# Editing an antibody against a GIY-YIG nuclease family protein

The target was a GIY-YIG nuclease family protein from Eubacteriales, and the sequence used may be just one domain of it. The binder was an antibody Fv, made of heavy-chain (HC) and light-chain (LC) variable domains.

Target sequence: MDAAKRKDLKDAYRSQTPVGGVYRIRCAGNRRTWVRATRNVAGLQNKFAFSVSIGSCPEPGMRGEWAEYGPQSFSLTVLETLEKKDTQTEREFAEDIAALLDLWNEKNRLDAAD

Starting antibody: VH: QVQLQESGPGLVKPSETLSLTCTVSGGSISRYNSDLGWIRQPPGKGLEWIGSILHGESTYYNPSLKSRVTISVDTSKNQFSLKMNSMTAADTAVYYCARYVLLPSSYGRSSYFDSLGYWGQGTLVTVSS VL: QSALTQPPSVSGAPGQRVAISCTGSSANLGPRQFVHWYQQLPRTAPKLLIYGGRDRASGVPDRFSGSQSGTSASLVITGLQPEDEADYFCQSFDYSLGADVFGTGTKVTVL

Folding the sequences together gives this model.
Amino acid sequence: MDAAKRKDLKDAYRSQTPVGGVYRIRCAGNRRTWVRATRNVAGLQNKFAFSVSIGSCPEPGMRGEWAEYGPQSFSLTVLETLEKKDTQTEREFAEDIAALLDLWNEKNRLDAAD
Amino acid sequence: QVQLQESGPGLVKPSETLSLTCTVSGGSISRYNSDLGWIRQPPGKGLEWIGSILHGESTYYNPSLKSRVTISVDTSKNQFSLKMNSMTAADTAVYYCARYVLLPSSYGRSSYFDSLGYWGQGTLVTVSS
Amino acid sequence: QSALTQPPSVSGAPGQRVAISCTGSSANLGPRQFVHWYQQLPRTAPKLLIYGGRDRASGVPDRFSGSQSGTSASLVITGLQPEDEADYFCQSFDYSLGADVFGTGTKVTVL
């Protein structure tokens, strides 16, 4: 493997900077919604698409809707993303993602109060 | 404080097109946070859902109105619009815009119901020659 | 036309209990088709009271409660107060129509 090819592989690896975020899964059958966080949005989107394709329910709490309305009734929407900084540890990034989810959940409670 | 305000003509001639706008204030419309609906209420009668735009999903319409209704969003103006063609006297009603909000469910941890939590004050549209 | 049926009116004296029924089908009030309730005071917009069958919206007094079973739901008002005089609507999603549906509405009169 020549030096130019090796540099290209390094750049591709570095360009895989983790992008986490907050997402929702919604059942179109009854509009029930789950809000979650992930440290890897792209990986989550792929996992969800695969779960739908093979009929594997993503979470136990969704089993009722999954059985009644089917996998094709479920959709995933990314609500907000957060890029991991080079200066962050995995723990610090996980803490930021958890805080982002808490802000989203708090925003929903405040919207309901008004 | 999220607030919604309907605007448009109060009088529409039969067979013409109604065009209403809902302006959102106290919060911005985004491609992931703009779940909105239009509801109407004929004078002295009940509520009738017209349609909803659920961001990240399809636009849904009342099957009885679907052929003549269009709902759209302009995020740059923080506005939602309703167009309804071929108006008749039966379409005389107060028209509301409303916003869906995610409300925490007691049925399951970290799940939500999608409910109409914010309503505009309504605007009366009369269809008369 | 509404797919959810409510009594046209109920009445009670201050302090009494009233119940408002909402009856539907498996498509709009089955086990996982949750009902929401709205209060509409005279000449005002509807206001969310109960969501997801039984959960109270913020600021709603605990004398308002909701339940659902089978293809029916109920809104109960205990300790009825003069300010509770209003129209009440149930609402759910009808998954066979792909439509939000409202109940026929119930006028609560406080005697």

The site centred on strands rich in arginine, including Arg24, Arg26, Arg31, Arg32 and Arg36. Helices flanked them, with Glu65, Glu68 and Tyr69 in one and Asn105, Asp111 and Ala112 near the C-terminus. Antibody residues are marked HC or LC here and numbered sequentially along each chain, and unmarked residues belong to the target.

All structures and binding changes came from a computer model assessing predicted interfaces, and none was measured. Each variant was built on the best design so far, called the baseline, and compared with it.

1. HC Tyr32Leu + HC Tyr60Ala + HC Leu102Tyr + HC Tyr112Asn left predicted binding about the same, so the starting design remained the baseline. In CDR-H3, HC Tyr102 kept the leucine's contact with Thr33 and added hydrogen bonds to Arg24 and Arg26. HC Asn112 preserved the backbone pairing with Thr33 but lost the tyrosine's packing against Val35 and Asn108 and its hydrogen bond to Asn105. The other edited positions had little contact with the target. A gain at one site may have offset a loss at the other.

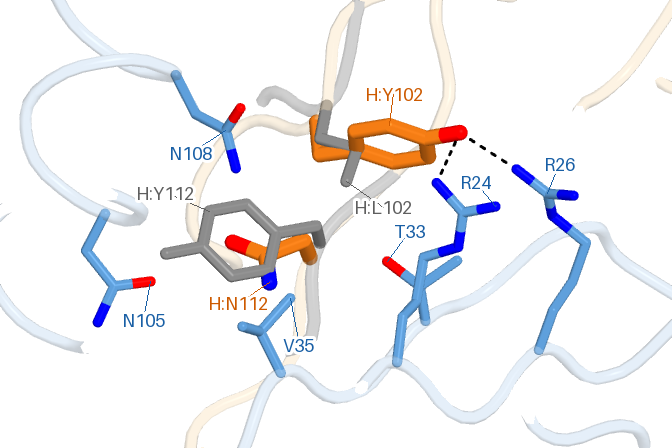
HC Tyr112Asn and HC Leu102Tyr with Arg24, Arg26, Thr33, Val35, Asn105 and Asn108, showing old side chains in gray, new ones in orange and target residues in blue. Each close-up shows one of several predicted models, with close polar atoms joined by dashes; a bond that most other predictions lack is treated as absent in the text.

2. HC Tyr32Lys + LC Asp100Glu was predicted to weaken binding and was dropped. LC Glu100 kept the aspartate's salt bridge to Arg31, and HC Lys32, like the tyrosine, only grazed the target near Leu79. Elsewhere, HC His55 and HC Glu57 let go of Arg24 and Arg26, while CDR-H3 gained contact with Arg31. An extra positive charge may be unwelcome near so many arginines, but the contacts offered no clear explanation.

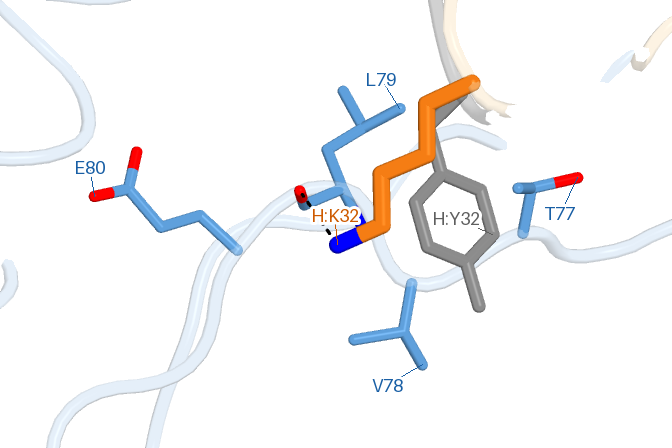
HC Tyr32Lys beside Thr77, Val78, Leu79 and Glu80.

3. HC Asn33Phe + HC Val101His + HC Ser110Arg + LC Asp100Thr was a much poorer predicted binder and was discarded. The model could not place it reliably, so its contacts were unknown. In the baseline, HC Asn33 and HC Val101 had only brushed the C-terminal helix, and the HC Ser110 backbone had bonded to Arg36. Threonine cannot form the salt bridge that LC Asp100 made with Arg31, which was a plausible cost, though no edit could be blamed individually.

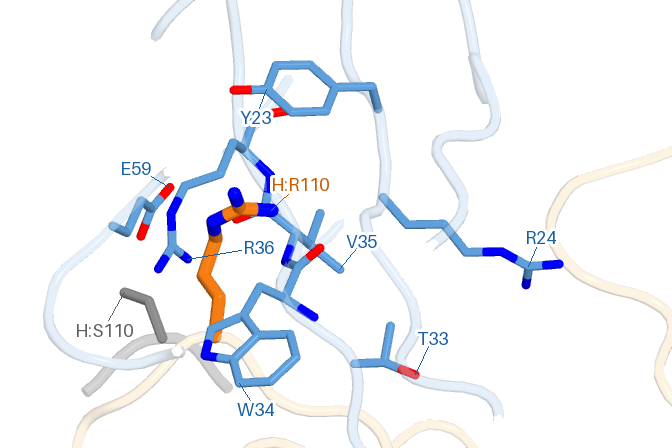
HC Ser110Arg near Trp34, Val35 and Arg36, with the variant laid onto the baseline's pose.

4. HC Tyr60Ile + HC Val101Leu + HC Leu102Arg + HC Tyr112His was expected to reduce affinity sharply, and the baseline stood. Again there was no trustworthy pose. HC Leu102 had rested against Thr33, and a tyrosine there had reached Arg24 and Arg26, so an arginine might face repulsion. Histidine also removed the HC Tyr112 side chain that had bonded to Asn105. Variant 1 had tolerated losing that tyrosine, however, so its loss was unlikely to be the whole story.

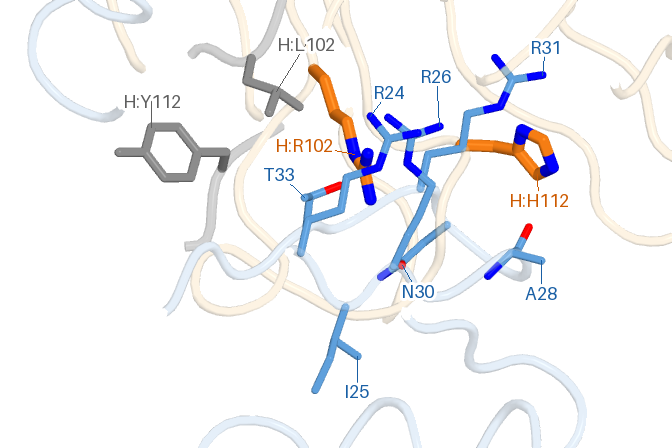
HC Tyr112His and HC Leu102Arg near Arg24, Arg26, Arg31 and Thr33, with the variant laid onto the baseline's pose.

5. HC Gly56Asp + HC Ser110Arg made no clear difference to predicted binding and was not kept. HC Arg110 retained the backbone bond to Arg36, paired with the Val35 backbone, and reached across to Leu101 and Asn105, forming a salt bridge with Asp102. HC position 56 stayed clear of the target, and the salt bridge from HC Glu57 to Arg26 disappeared. The new contacts brought no net benefit, but they suggested that this arginine alone had not caused the drop in variant 3.

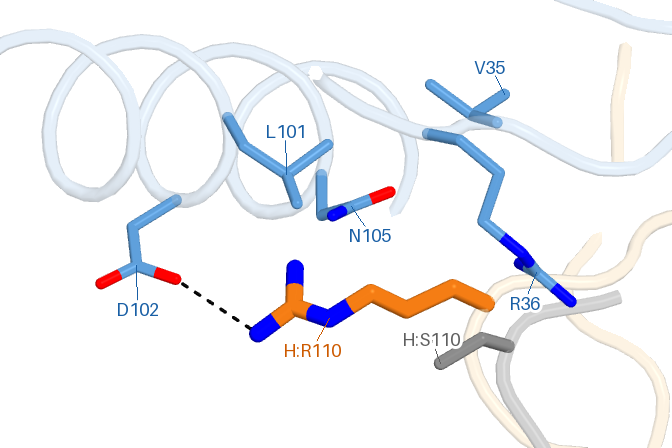
HC Ser110Arg with Val35, Arg36, Leu101, Asp102 and Asn105.

6. With HC Tyr32Arg + HC Gly56Glu + HC Ser110Pro + LC Phe93Asp, predicted binding was weaker, and the edits were set aside. LC Phe93 in CDR-L3 had lain against Gly29 and Arg31. The aspartate gained a salt bridge to Arg31 but lost Gly29, so the charge pair may have been a poor trade for an aromatic surface. HC Pro110 kept the backbone bond to Arg36, while HC Arg32 met Thr77 and HC Glu56 just reached it. As in variant 2, a positive residue at HC position 32 accompanied a decline, though neither variant isolated it.

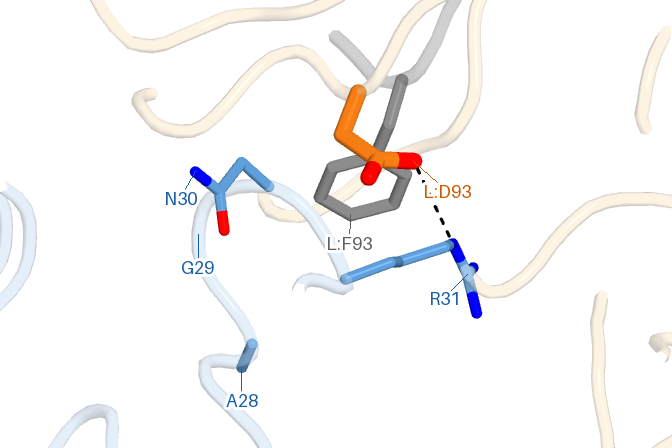
LC Phe93Asp beside Ala28, Gly29, Asn30 and Arg31.

7. The predicted effect of LC Arg32Tyr + LC Phe34Arg was neutral, leaving the baseline unchanged. LC Arg32 in CDR-L1 had formed a salt bridge with Glu68 but also sat near the target's own Arg32. Tyrosine gave up both the attraction and the repulsion, kept the backbone bond to Asn30, and lay along Gly64, Glu65, Glu68 and Tyr69. LC Arg34 lost the phenylalanine's faint contact with Asn30. This helix seemed to accept an uncharged ring about as readily as a charge partner.

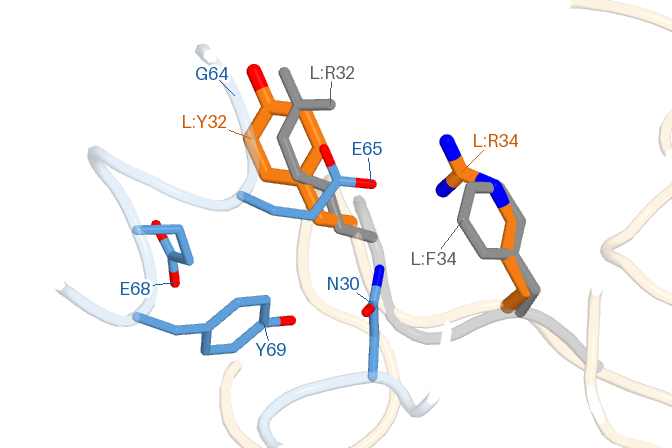
LC Arg32Tyr and LC Phe34Arg with Asn30, Gly64, Glu65, Glu68 and Tyr69.

8. HC Glu57Asp + HC Gly108Ser + HC Ser111Lys + LC Tyr95Asp was predicted to weaken binding greatly and was rejected. Its placement was too uncertain to read contacts from. HC Ser111 had hydrogen-bonded to Arg32 and touched Trp34, so lysine would put a long, positive side chain beside an arginine. The variant also shortened the acid that had paired with Arg26 and removed the LC Tyr95 ring from Gly29 and Tyr69. HC Gly108 had made little contact. Any of these edits could have contributed.

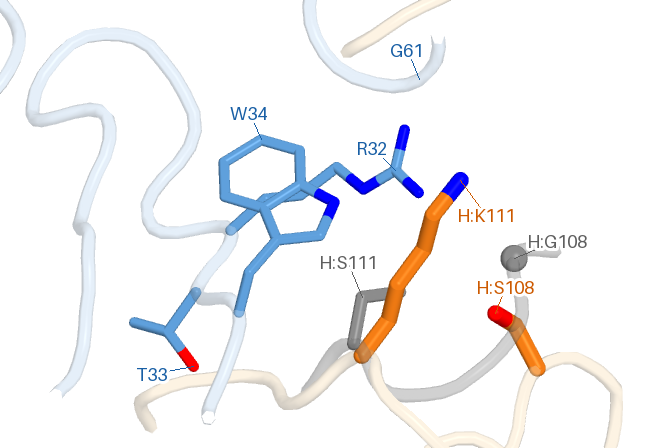
HC Ser111Lys and HC Gly108Ser near Arg32, Thr33, Trp34 and Gly61.

9. HC Asp35Glu + HC Gly108Tyr + HC Ser111Trp + LC Gln33Phe was a poorer predicted binder and went no further. The antibody shifted on the target. LC Phe33 still touched Asn30 but could not make the glutamine's hydrogen bonds to Tyr69 and the Gly29 backbone. HC Trp111 leaned against Arg32 without the serine's hydrogen bond, and HC Tyr108 found no lasting partner. HC Glu35 bridged to Arg31 as well as Arg26, but replacing polar contacts with bulk may have outweighed that gain.

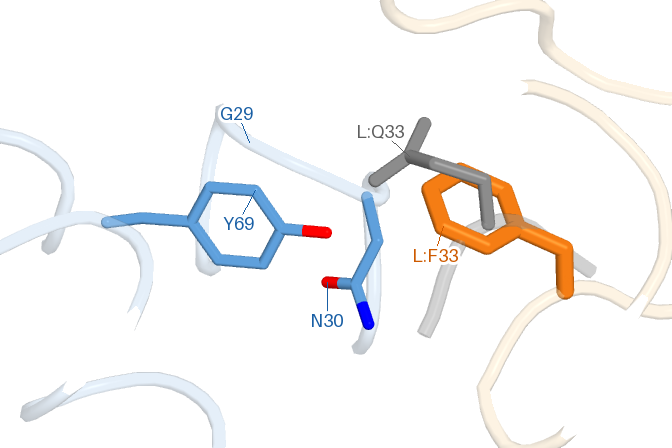
LC Gln33Phe with Gly29, Asn30 and Tyr69.

10. HC Tyr32Ile left predicted affinity essentially unchanged and was not adopted. The tyrosine had skimmed Leu79, and the isoleucine made similarly marginal contact with Lys107 and Asp111. This single edit suggested that the ring contributed little to the starting interface.

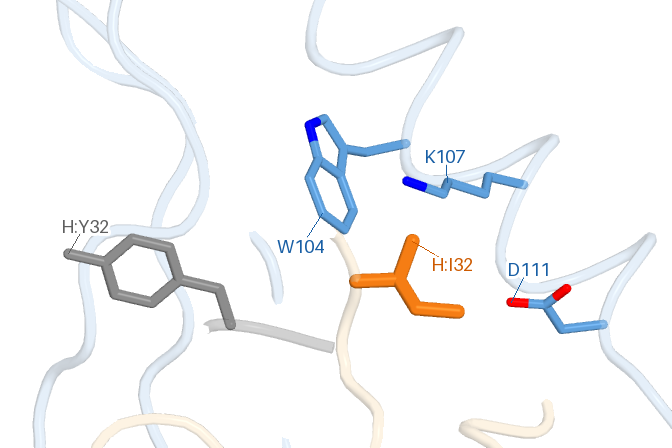
HC Tyr32Ile near Trp104, Lys107 and Asp111, with the old binder laid onto the new pose.

11. HC Arg99His + HC Leu103Phe + LC Ser58Asn + LC Tyr95Ser was about as good a predicted binder as the baseline, which stayed. HC His99 lost the salt bridge to Asp111 but also escaped the like charge of Lys107. HC Phe103 touched Ala112 as leucine had, and LC Asn58 added a hydrogen bond to the Ala113 backbone. LC Ser95 held on to Tyr69 but not Gly29. These gains and losses may have cancelled.

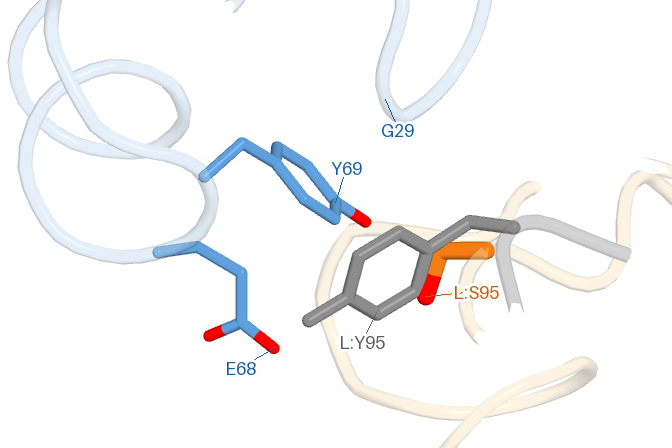
LC Tyr95Ser with Gly29, Glu68 and Tyr69.

12. HC Leu103Tyr was predicted to strengthen binding and became the new baseline. Both side chains sat against Ala112, and the broader ring may have covered that small residue better. Elsewhere, HC Val101 also settled against Ala112 and HC Tyr60 hydrogen-bonded to Arg31. The gain clearly belonged to this edit, although the contacts did not establish its mechanism. It came despite losing the HC Glu57 salt bridge to Arg26 and the HC His55 backbone bond to Arg24, so those losses probably did not explain the earlier declines.

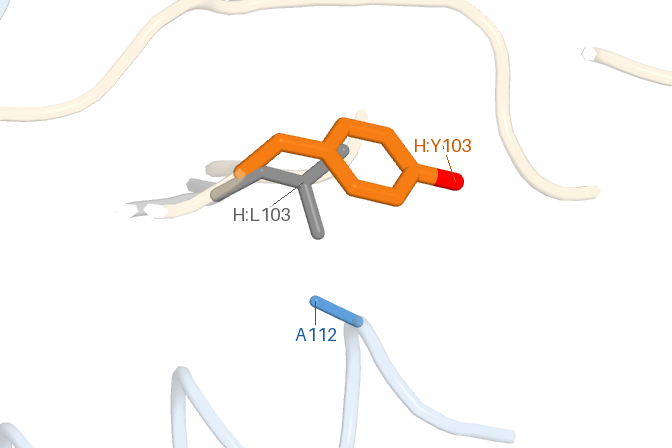
HC Leu103Tyr beside Ala112.

13. HC Gly108Glu + HC Ser110Gly was expected to enhance affinity, and both edits were carried forward. Where glycine had made no lasting contact, HC Glu108 formed salt bridges with Arg32 and Arg36 and a hydrogen bond to Trp34, although it also came near the like-charged Glu59. HC Gly110 kept the backbone bonds to Val35 and Arg36, which need no side chain. HC Phe113 and LC Phe34 also closed against Arg32. An acid among arginines was the likelier source of the gain, but the edits were not tested separately.

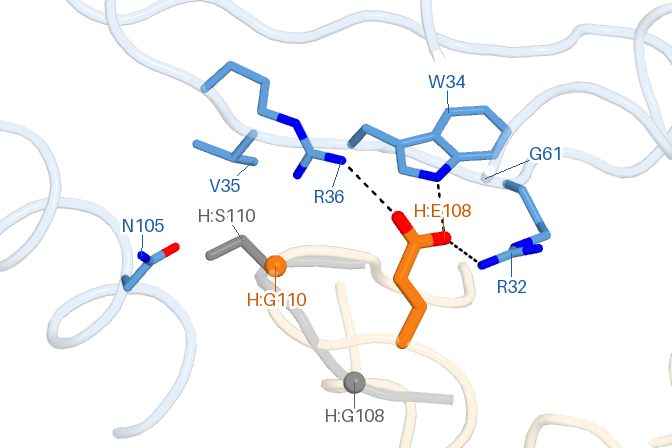
HC Ser110Gly and HC Gly108Glu with Arg32, Trp34, Val35 and Arg36.

14. HC His55Asp had no appreciable effect on predicted binding, so variant 13 remained the baseline. In CDR-H2, the histidine's hydrogen bond to Arg24 gave way to salt bridges with Arg24 and Arg26. The charges matched well, but the cost of stripping water from charged groups may have consumed the benefit.

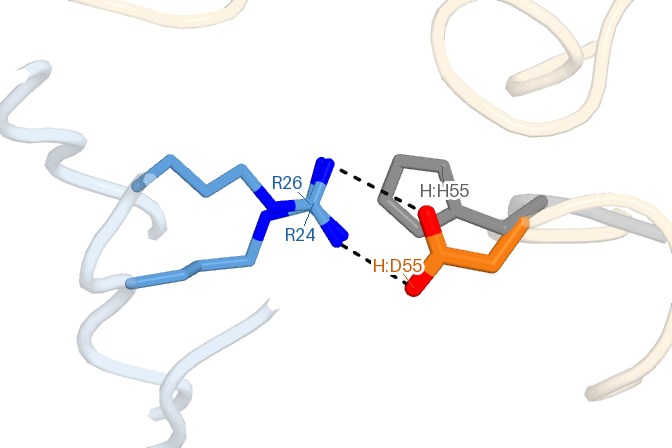
HC His55Asp with Arg24 and Arg26.

15. For HC His55Asp + LC Leu29Met + LC Arg32Tyr + LC Asp55Glu, predicted binding was stronger, and the variant became the baseline. HC Asp55 again paired with Arg24 and Arg26. In the preceding baseline, LC Arg32 no longer had its salt bridge to Glu68. Tyrosine kept its backbone bonds to Asn30 and Tyr69 and extended the packing from Gly64 and Tyr69 to Glu65 and Glu68. Neither LC position 29 nor LC position 55 engaged the target, before or after. HC Tyr112 gained a backbone bond to Arg32, while HC Glu108 lost its salt bridge there. Since HC His55Asp had been neutral alone, the gain apparently needed at least one LC edit, perhaps the tyrosine.

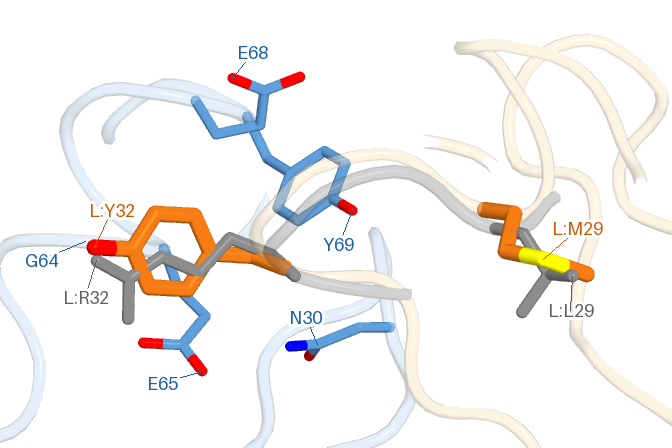
LC Arg32Tyr and LC Leu29Met with Asn30, Gly64, Glu65, Glu68 and Tyr69.

Variant 15 was the best design overall, with a confidently modelled interface and much stronger predicted binding than the start. It carried HC His55Asp + HC Leu103Tyr + HC Gly108Glu + HC Ser110Gly + LC Leu29Met + LC Arg32Tyr + LC Asp55Glu.

Final antibody: VH: QVQLQESGPGLVKPSETLSLTCTVSGGSISRYNSDLGWIRQPPGKGLEWIGSILDGESTYYNPSLKSRVTISVDTSKNQFSLKMNSMTAADTAVYYCARYVLYPSSYERGSYFDSLGYWGQGTLVTVSS VL: QSALTQPPSVSGAPGQRVAISCTGSSANMGPYQFVHWYQQLPRTAPKLLIYGGRERASGVPDRFSGSQSGTSASLVITGLQPEDEADYFCQSFDYSLGADVFGTGTKVTVL

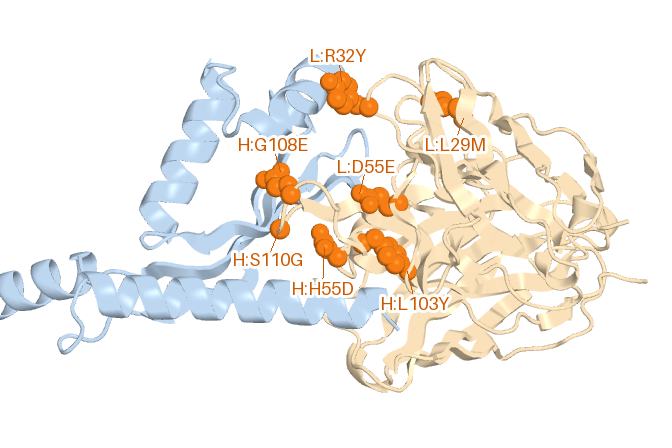
The whole final complex, with the target in pale blue, the binder in pale orange and side chains that differ from the start as orange spheres.

For this target, the predictions favored acids facing the arginine-rich strands: HC Asp35 at Arg26, HC Asp55 at Arg24 and Arg26, HC Glu108 at Arg36, and LC Asp100 at Arg31. CDR-H3 followed the strand from Thr33 to Arg36 through backbone bonds at HC positions 110 and 112, with glycine sufficient at the former. Around this core, the favored design placed aromatic rings against the helices and the nearby loop: HC Tyr103 at Ala112, HC Tyr112 at Asn105 and Asn108, LC Tyr32 along Gly64 to Tyr69, and LC Phe93 at Gly29. Of these, only HC Tyr103 was shown to improve predicted binding on its own. Polar side chains at HC Ser111 and LC Gln33 supplied hydrogen bonds that appeared worth keeping.

The predictions argued against positive charge at HC positions 32, 102 and 111, bulk at HC position 111, and giving up LC Gln33, LC Phe93 or the acid at LC position 100, though all of these warnings came from combined edits. They also cautioned against choosing edits for salt bridges alone, since new ones appeared in variants whose predicted binding rose, fell or stayed level.